Notes on a designed minibinder for a helix-turn-helix domain protein from Eubacteriaceae

The surface that the binder covers on this target is part greasy and part charged. A loop-rich stretch near the start of the target chain offers a proline, a tryptophan and a pair of isoleucines. Beside it lies a strand with nonpolar side chains and a lysine, and acidic residues sit close by. The target is a helix-turn-helix domain protein from Eubacteriaceae, and the binder is a small helical protein of 88 residues. Every structure and every change in binding described here was computed; none was measured in a laboratory.

Target sequence: MKEKSPSVWDIITPMEAAELLHMSRNSIYKLIHSDNTFPAVQAGNKWLIYKAKIPDWFEQKMACKQRHV

Starting binder sequence: SLLNFSREELREFAKRLVKIYKDIALDPDEGPDEEAGETAVRMMLENVSREDKKIVLKFLDEVEKEVEGPREKEAARSAMEIVRKMLA

Here is the predicted structure of the unmutated complex.
């Protein structure tokens, strides 16, 4: 099944990510700096976040939390 | 059956490019950064086909005419210039 839509590449700001995730801006910046798997990249003096990759990041984080046999 | 991208989906993508460029490059609160805005546009278009980029360019022209704010119009023109550079 083919992935739908250019929105898969959508870019959001840290403020938009904070609103989306119900976090403070400071908490988003701490997350970006403490977890290099969070889907963010730096361009100039701005951080750019791949909105569509955030669910995958949560799934990956949940999988790491659960012990596996 | 396979899902296909529609022209309406590409029209919405063009609107999002304008909003993202405006919010990043022309941000009055955190300061302007046109280099970061261009990087965001290029990242969003990195895996978009040449033919779809041409369609997005047409929709960016339409969006420029639809939006009323001067920052939105500037962002649309800037996004069009970036897409033209990528198509060159």
């Amino acid at each position: 099944m083919k992935e739908k839509s250019p929105s898969v590449w959508d870019i959001i700001t840290p403020m938009e990510a904070a609103e989306l995730l119900h976090m403070s801006r400071n908490s988003i910046y701490k997350l970006i700096h403490s977890d290099n798997t969070f889907p963010a990249v730096q361009a100039g003096n701005k951080w750019l976040i791949y909105k569509a990759k955030i669910p995958d990041w949560f799934e990956q984080k949940m999988a790491c939390k659960q012990r596996h046999v | 059956s396979l899902l296909n991208f529609s022209r309406e989906e590409l029209r919405e993508f063009a609107k999002r490019l304008v909003k993202i460029y405006k919010d990043i490059a022309l941000d009055p609160d955190e300061g302007p950064d046109e280099e970061a805005g261009e990087t965001a546009v290029r990242m969003m278009l990195e895996n978009v086909s040449r033919e779809d980029k041409k369609i997005v360019l047409k929709f960016l022209d339409e969006v420029e005419k639809e939006v009323e704010g001067p920052r939105e119009k500037e962002a649309a023109r800037s996004a069009m210039e970036i897409v033209r550079k990528m198509l060159a």

In the starting model, the binder used its first two helices and the loops beside them. Binder F5 and F13 rested against the target's P6. Binder R16 and K19 formed salt bridges with the target's D10 and E16, while binder I20, M43 and M44 covered the target's I11. Binder I24, A36, T39 and A40 lined the target strand around A43, K46 and L48. In the loop between the helices, binder D33 touched the target's K46 and hydrogen-bonded to the backbone of N45. Binder N47 and V48 met the target's W9. This design was the first parent.

Round 1 combined four mutations: D23→G, E30→K, A36→P and M43→I. Given these changes, the variant was expected to fall short of the parent in binding the target, so the parent stayed. Binder D23, on helix 1, had sat near the target's E16, an unfavorable pairing of like charges. E30, in the loop, only grazed the target's Y29 and K46. On helix 2, A36 lay against A43 and K46, and M43 against I11, V41 and Y50. The variant's pose was too uncertain to give new contacts. One possible factor was the lysine at position 30, which brought positive charge towards the target's K46.

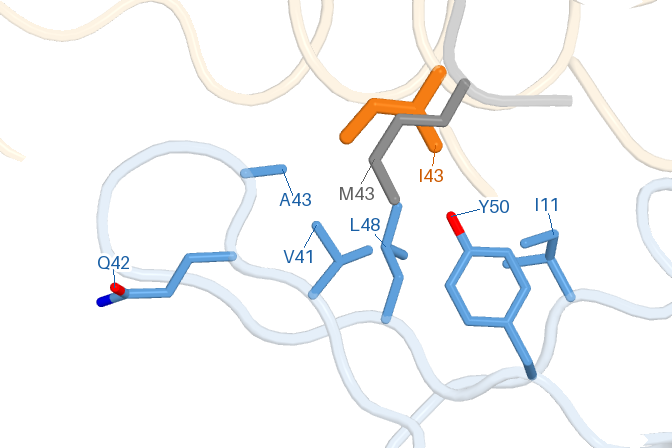
M43→I on the binder, with the old side chain in gray, the new one in orange and target residues including I11, V41 and Y50 in blue. These views use one predicted model apiece and draw its polar contacts as dashes; the discussion ignores those that don't recur across predictions.

Round 2 combined E9→Q, A36→I, M43→Y and M44→Y. In this model, the set appeared to leave the binder much worse at binding the target, and the parent was kept. Binder E9, on helix 1, had made only slight contact with the target's K4. The other three positions lie on helix 2, where A36 fitted against A43 and K46, M43 against I11, V41 and Y50, and M44 against D10 and I11. No replacement contacts could be read with confidence. The added bulk at three neighboring contact sites may have been hard to fit, though the round could not separate them.

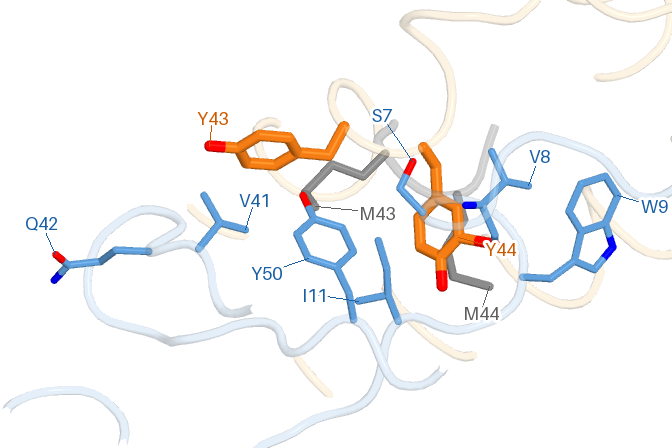
M43→Y and M44→Y on the binder, near target residues including W9, I11, V41 and Y50.

Round 3 made a single mutation, L3→M, in the loop before helix 1. Introducing it was predicted to raise binding to the target, and the L3→M variant became the parent. Leucine had scarcely reached the target's K4, whereas methionine rested against both K4 and W9. The backbone hydrogen bond from binder I24 to the target's K46 was lost in the same model. The new nonpolar contact with the tryptophan probably outweighed that loss.

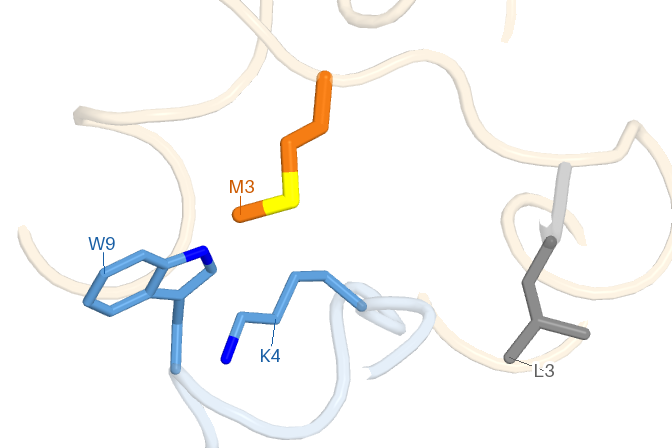
L3→M, with the old binder laid onto the new pose, near the target's K4 and W9.

Round 4 paired M3→P with I20→R. By prediction, this form of the binder gripped the target less tightly than the parent, which was retained. Methionine 3 had been touching the target's K4 and W9. Isoleucine 20, on helix 1, had been covering the target's I11 and I12. The model gave no dependable placement for either new side chain. A charged arginine in place of a nonpolar residue facing two isoleucines is a likely source of trouble, but M3→P came with it.

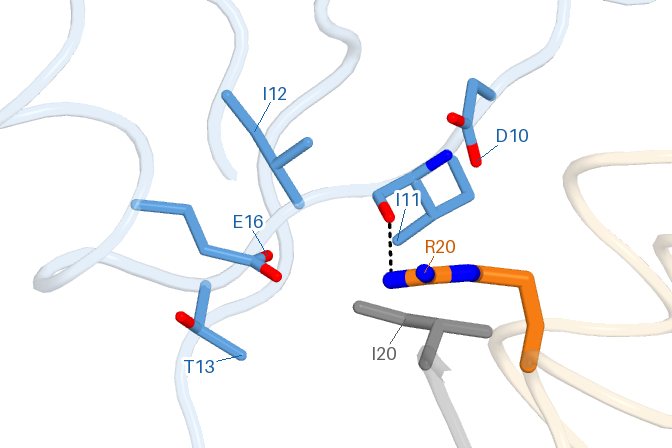
I20→R on helix 1 of the binder, near target residues including I11, I12 and E16.

Round 5 tested N47→D alone, in the loop after helix 2. Given this mutation, the variant was expected to fall short of the parent in binding the target, and it was not carried forward. Asparagine had lain against the target's W9, while aspartate held no lasting contact. Binder I20 also lost I12, I24 lost T13, and M44 lost D10, although I24 regained its backbone hydrogen bond to the target's K46. The new negative charge was probably less at home beside the largely nonpolar tryptophan than neutral asparagine had been.

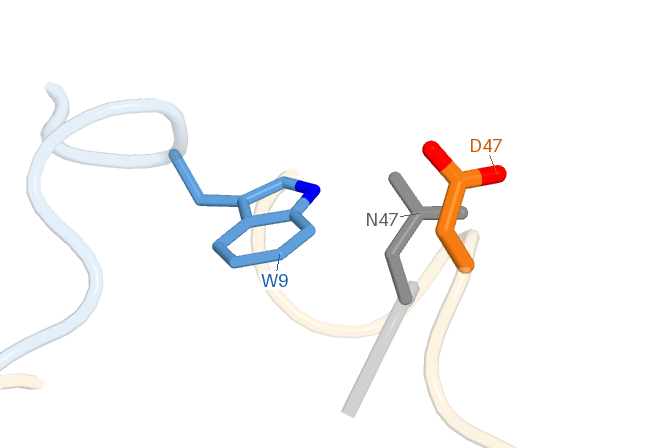
N47→D in the binder loop after helix 2, near the target's W9.

Round 6 combined I20→L on helix 1 with D27→S in the following loop. In this model, the pair appeared to leave the binder about as good at binding the target as before, and the parent stayed in place. Leucine 20 kept the contact with the target's I11 but not the one with I12. Serine 27 merely grazed the target's K46, where aspartate had formed a salt bridge. In compensation, binder I24 made a backbone hydrogen bond to K46, and M43 reached L48. These gains may have offset the lost charge pairing.

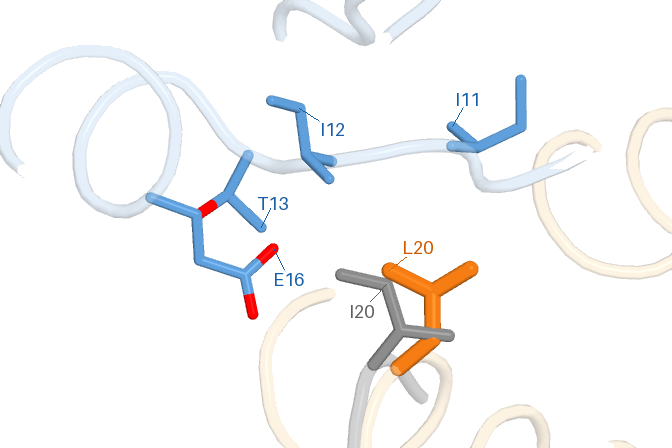
I20→L on helix 1 of the binder, near the target's I11, I12, T13 and E16.

Round 7 combined F5→Y with I20→L. Introducing both was predicted to raise binding to the target, and the double mutant became the parent. Phenylalanine 5, in the loop before helix 1, had touched the target's K4, S5 and P6; tyrosine kept only P6. Leucine 20 again held I11 and gave up I12. The listed contacts therefore shrank and do not explain the gain. Because I20→L had made no clear difference alongside D27→S, tyrosine 5 is a reasonable suspect, but no round tested it alone.

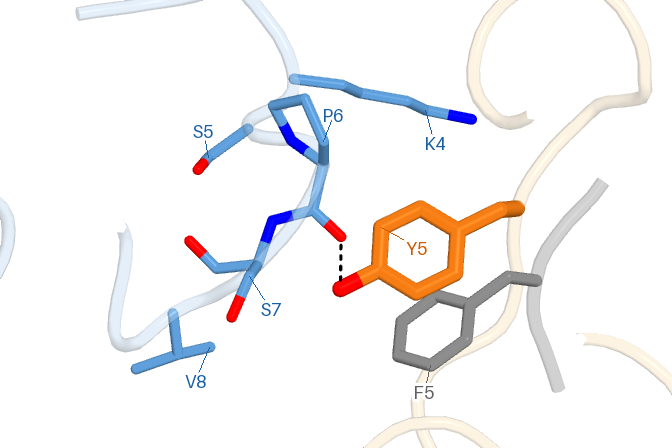
F5→Y in the binder's first loop, near target residues including K4, S5 and P6.

Round 8 combined E9→R and I24→Q, both on helix 1. By prediction, this form gripped the target less tightly, and the parent remained. Binder E9 had barely met the target's P6, and arginine made no steady contact. Isoleucine 24 had covered T13, K46 and L48 on the target; glutamine kept L48 and made a backbone hydrogen bond to K46. Binder E46 gained a hydrogen bond to the target's Y50, but the salt bridge from D27 to K46 disappeared. Placing a polar side chain in a mostly nonpolar contact probably cost more than the new bonds returned.

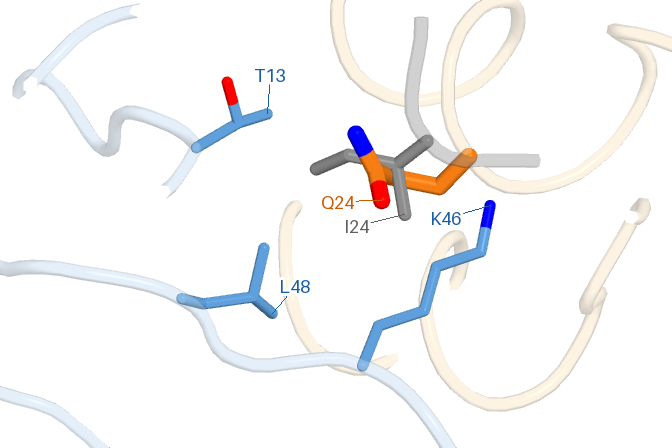
I24→Q on helix 1 of the binder, near the target's T13, K46 and L48.

Round 9 changed four positions on helix 1: E9→Q, R16→K, K19→Q and I24→L. Given these mutations, the variant was expected to fall far short of the parent in binding the target, and it was set aside. Arginine 16 had formed salt bridges with the target's D10 and E16, and its side chain had hydrogen-bonded to the backbone of I11. Lysine 19 had also paired with E16. Neither replacement kept a steady contact, and neither did glutamine 9. Leucine 24 preserved all of isoleucine's contacts. The loss of charge pairing with the target's acidic residues was the likeliest cause.

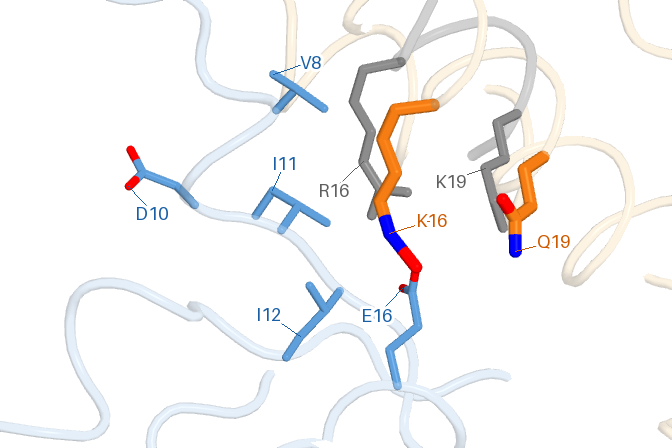
R16→K and K19→Q on helix 1 of the binder, near target residues including D10, I11 and E16.

Round 10 combined D29→Y, E30→A and D33→N in the loop between the helices with A36→V on helix 2. In this model, the set appeared to leave the binder much worse at binding the target, so the parent was unchanged. D29 had no lasting contact to lose. E30 had paired with the target's R25 and hydrogen-bonded to Y29. D33 had touched K46 and bonded through its side chain to the backbone of N45, while A36 lay against A43 and K46. The variant's own contacts were unclear. Removing D33's negative charge beside the target's lysine may have contributed.

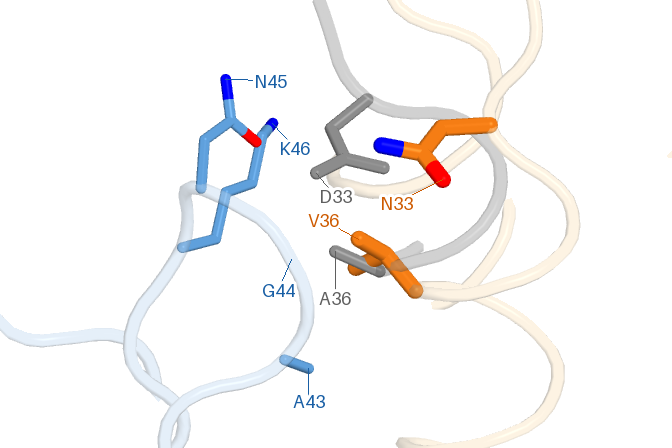
D33→N and A36→V on the binder, near the target's A43, G44, N45 and K46.

Round 11 tested T39→I alone, on helix 2. Introducing it was predicted to lower binding to the target, and the parent was kept. Threonine had touched the target's A43 and L48; isoleucine held on to A43 only, while binder M43 picked up L48. The extra nonpolar bulk evidently brought no extra contact, and it may have fitted poorly against the strand.

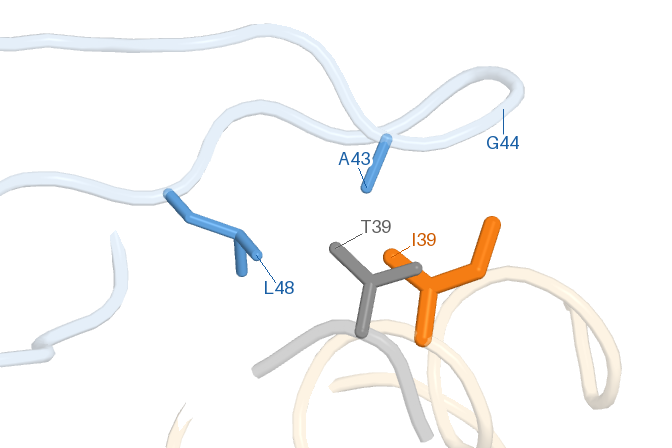
T39→I on helix 2 of the binder, near the target's A43, G44 and L48.

Round 12 combined R16→Q, D23→Y, G31→R and A40→V. By prediction, this form gripped the target far less tightly, and it was not adopted. Arginine 16 had paired with D10 and E16 and bonded to the backbone of I11. D23 sat near E16 with the same charge. Glycine 31, in the loop, made a backbone hydrogen bond to K46, and alanine 40, on helix 2, rested on L48. The altered complex could not be placed reliably. Losing the positive charge at position 16, opposite two acidic target residues, was a plausible reason among several.

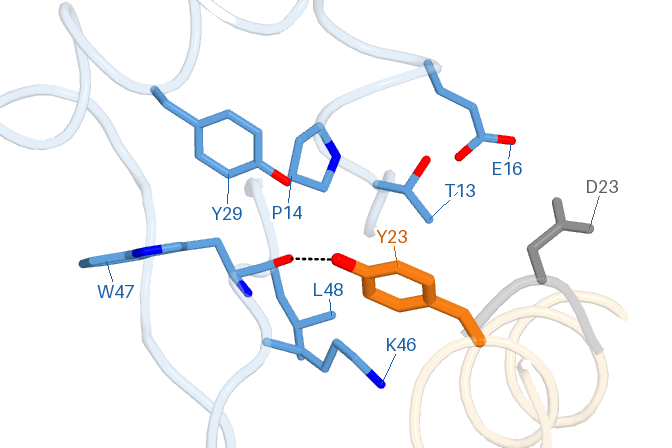
D23→Y on helix 1 of the binder, near target residues including T13, E16, Y29 and K46.

Round 13 made one mutation, S78→K, on the binder's last helix. Given this change, the variant was expected to roughly equal the parent in binding the target, and the parent stayed. Neither serine nor lysine had a steady contact with the target. The site probably lies too far from the interface for the added charge to matter much.

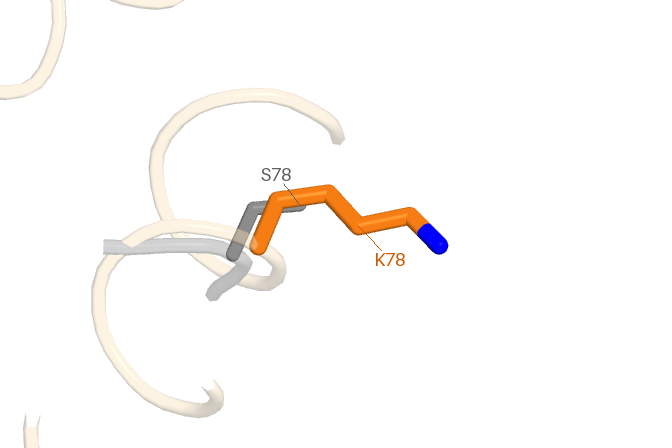
S78→K on the last helix of the binder, with no target residue close enough to be drawn.

Round 14 combined E9→A on helix 1 with E72→D in a distant loop. In this model, the pair appeared to leave the binder better at binding the target, and it became the parent. Glutamate 9 had barely reached P6, whereas alanine rested against the target's E3. Position 72 touched nothing before or after. Nearby, binder L2 met P6, the side chain of Y5 hydrogen-bonded to the backbone of S5, and the backbone of S6 bonded to E3. The small, uncharged alanine may have allowed a closer approach to acidic E3, though E72→D was not tested separately.

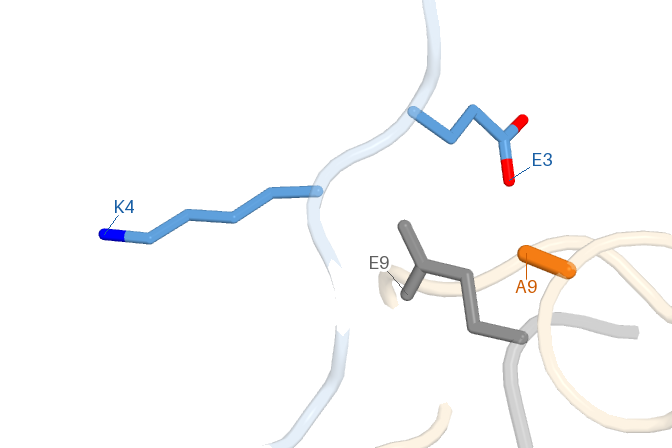
E9→A on helix 1 of the binder, near the target's E3 and K4.

Round 15 combined F13→Y on helix 1 with D33→L in the loop between the helices. Introducing both was predicted to lower binding to the target sharply, and the parent was retained. Phenylalanine 13 had covered P6 and S7. Aspartate 33 had touched K46 and bonded to the backbone of N45. No trustworthy contacts emerged for the replacements. Leucine cannot offer the charge or hydrogen bonding that aspartate provided, which probably hurt, but the share due to tyrosine 13 is unknown.

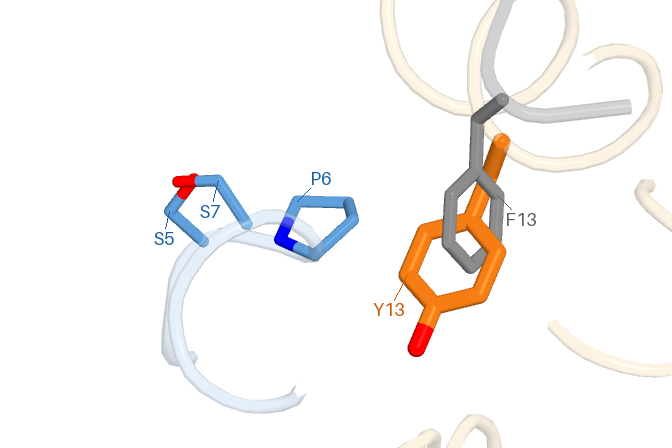
F13→Y on helix 1 of the binder, near the target's S5, P6 and S7.

Round 16 combined M3→L, D29→E, E30→S and S78→K. By prediction, this form of the binder gripped the target more tightly, and it became the parent. Position 3 had no steady contact in this parent, and leucine made none either. Glutamate 29 lost a faint touch on M15. Serine 30 gave up glutamate's links to R25 and Y29 but hydrogen-bonded to K46. Binder I24 regained its backbone bond to K46 and its contact with L48, while D27 lost its salt bridge with K46 and Y5 its contact with K4. The small polar serine may have suited the lysine, but the credit belongs to the set.

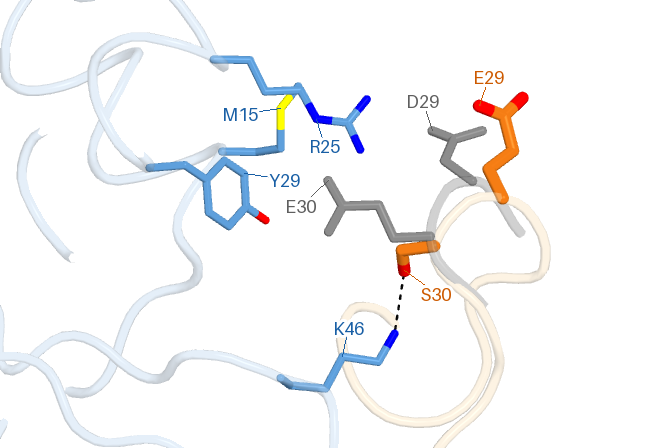
D29→E and E30→S in the binder loop, near the target's M15, R25, Y29 and K46.

Round 17 combined L10→R on helix 1 with G31→A in the loop between the helices. Given these mutations, the variant was expected to fall far short of the parent in binding the target, which was kept. Leucine 10 had only brushed P6, and arginine found no stable partner. Alanine 31 kept glycine's backbone hydrogen bond to K46. Binder S6 and A9 lost their contacts with E3, while L2, Y5 and F13 moved onto W9. A charged side chain near this nonpolar patch may have disturbed the binder's first segment.

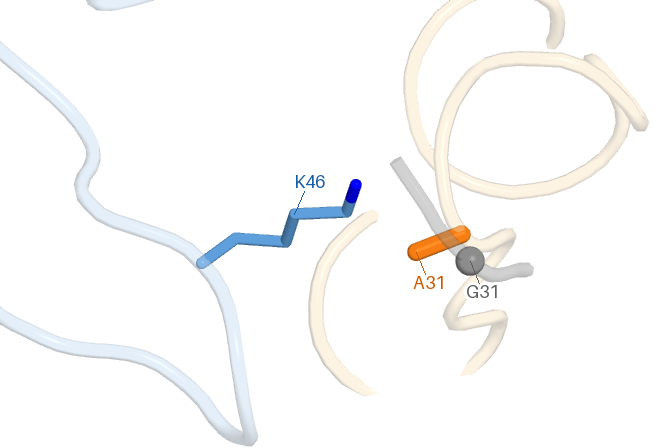
G31→A in the binder loop, near the target's K46.

Round 18 combined L2→R, G31→N, D33→W and N47→D. In this model, the set appeared to leave the binder much worse at binding the target, and the parent stayed. Leucine 2 had rested on P6, and glycine 31 had made its backbone bond to K46. Aspartate 33 had served K46 and the backbone of N45, and asparagine 47 had lain against V8. The new arrangement could not be modelled with confidence. Swapping D33's charge for a large aromatic group probably removed a favorable match to K46, although three other mutations were also present.

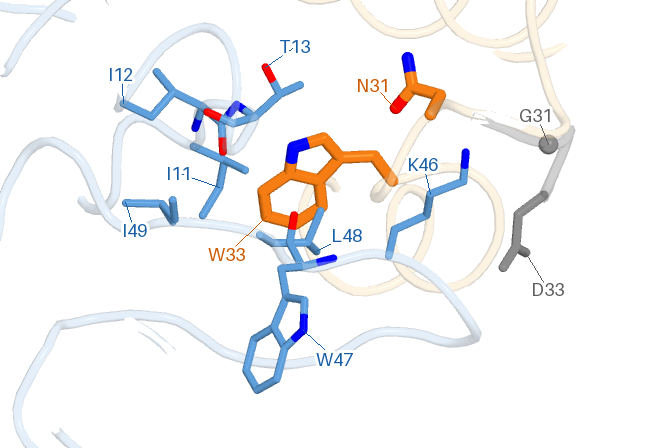
G31→N and D33→W, with the variant laid onto the earlier design's pose, near target residues including K46, W47 and L48.

The best design overall was the variant from round 16, predicted to bind far better than the starting design. It carried F5→Y, E9→A, I20→L, D29→E, E30→S, E72→D and S78→K, with leucine again at position 3.

Final binder sequence: SLLNYSREALREFAKRLVKLYKDIALDPESGPDEEAGETAVRMMLENVSREDKKIVLKFLDEVEKEVEGPRDKEAARKAMEIVRKMLA

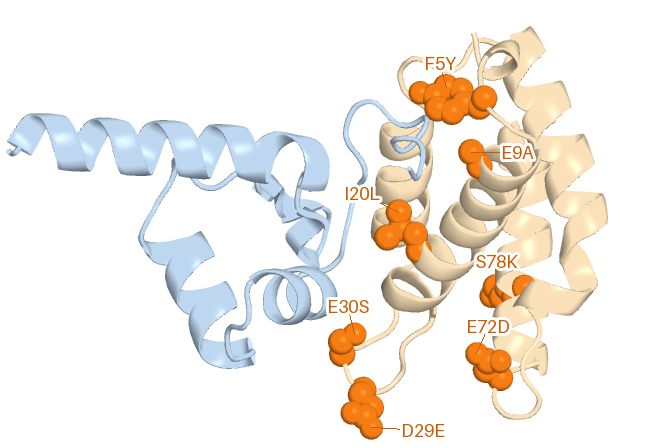
The whole final complex, with the target in pale blue, the binder in pale orange and the side chains that differ from the start as orange spheres.

Taken together, the predictions favor a binder that matches three parts of this target. Around the target's P6 and I11, it wants nonpolar or aromatic side chains: L2, Y5, F13, L20, M43 and M44 fill these roles in the final model. Leucine served well at position 20, while arginine there appeared only in a losing pair. A small residue at position 9 seems to suit the ground beside the target's E3.

Facing the target's D10 and E16, the binder wants positive charge. Arginine at 16 is the best-supported choice, since both lysine and glutamine there came in much weaker variants, though never alone. Around the target's K46, the predictions favor D33, a serine at 30 and glycine at 31. Every replacement of D33 came in a far weaker set, again without isolating it.

Against the strand, I24, A36, T39 and A40 fit as nonpolar or compact residues. The clearest warnings come from the single mutations: keep threonine at 39 rather than isoleucine, and asparagine at 47 rather than aspartate. The mixed sets advise caution, with less certainty, about bulk at 36, 43 and 44 and about charge at 2, 10 and 20. Positions far from the interface, such as 78, offer little leverage.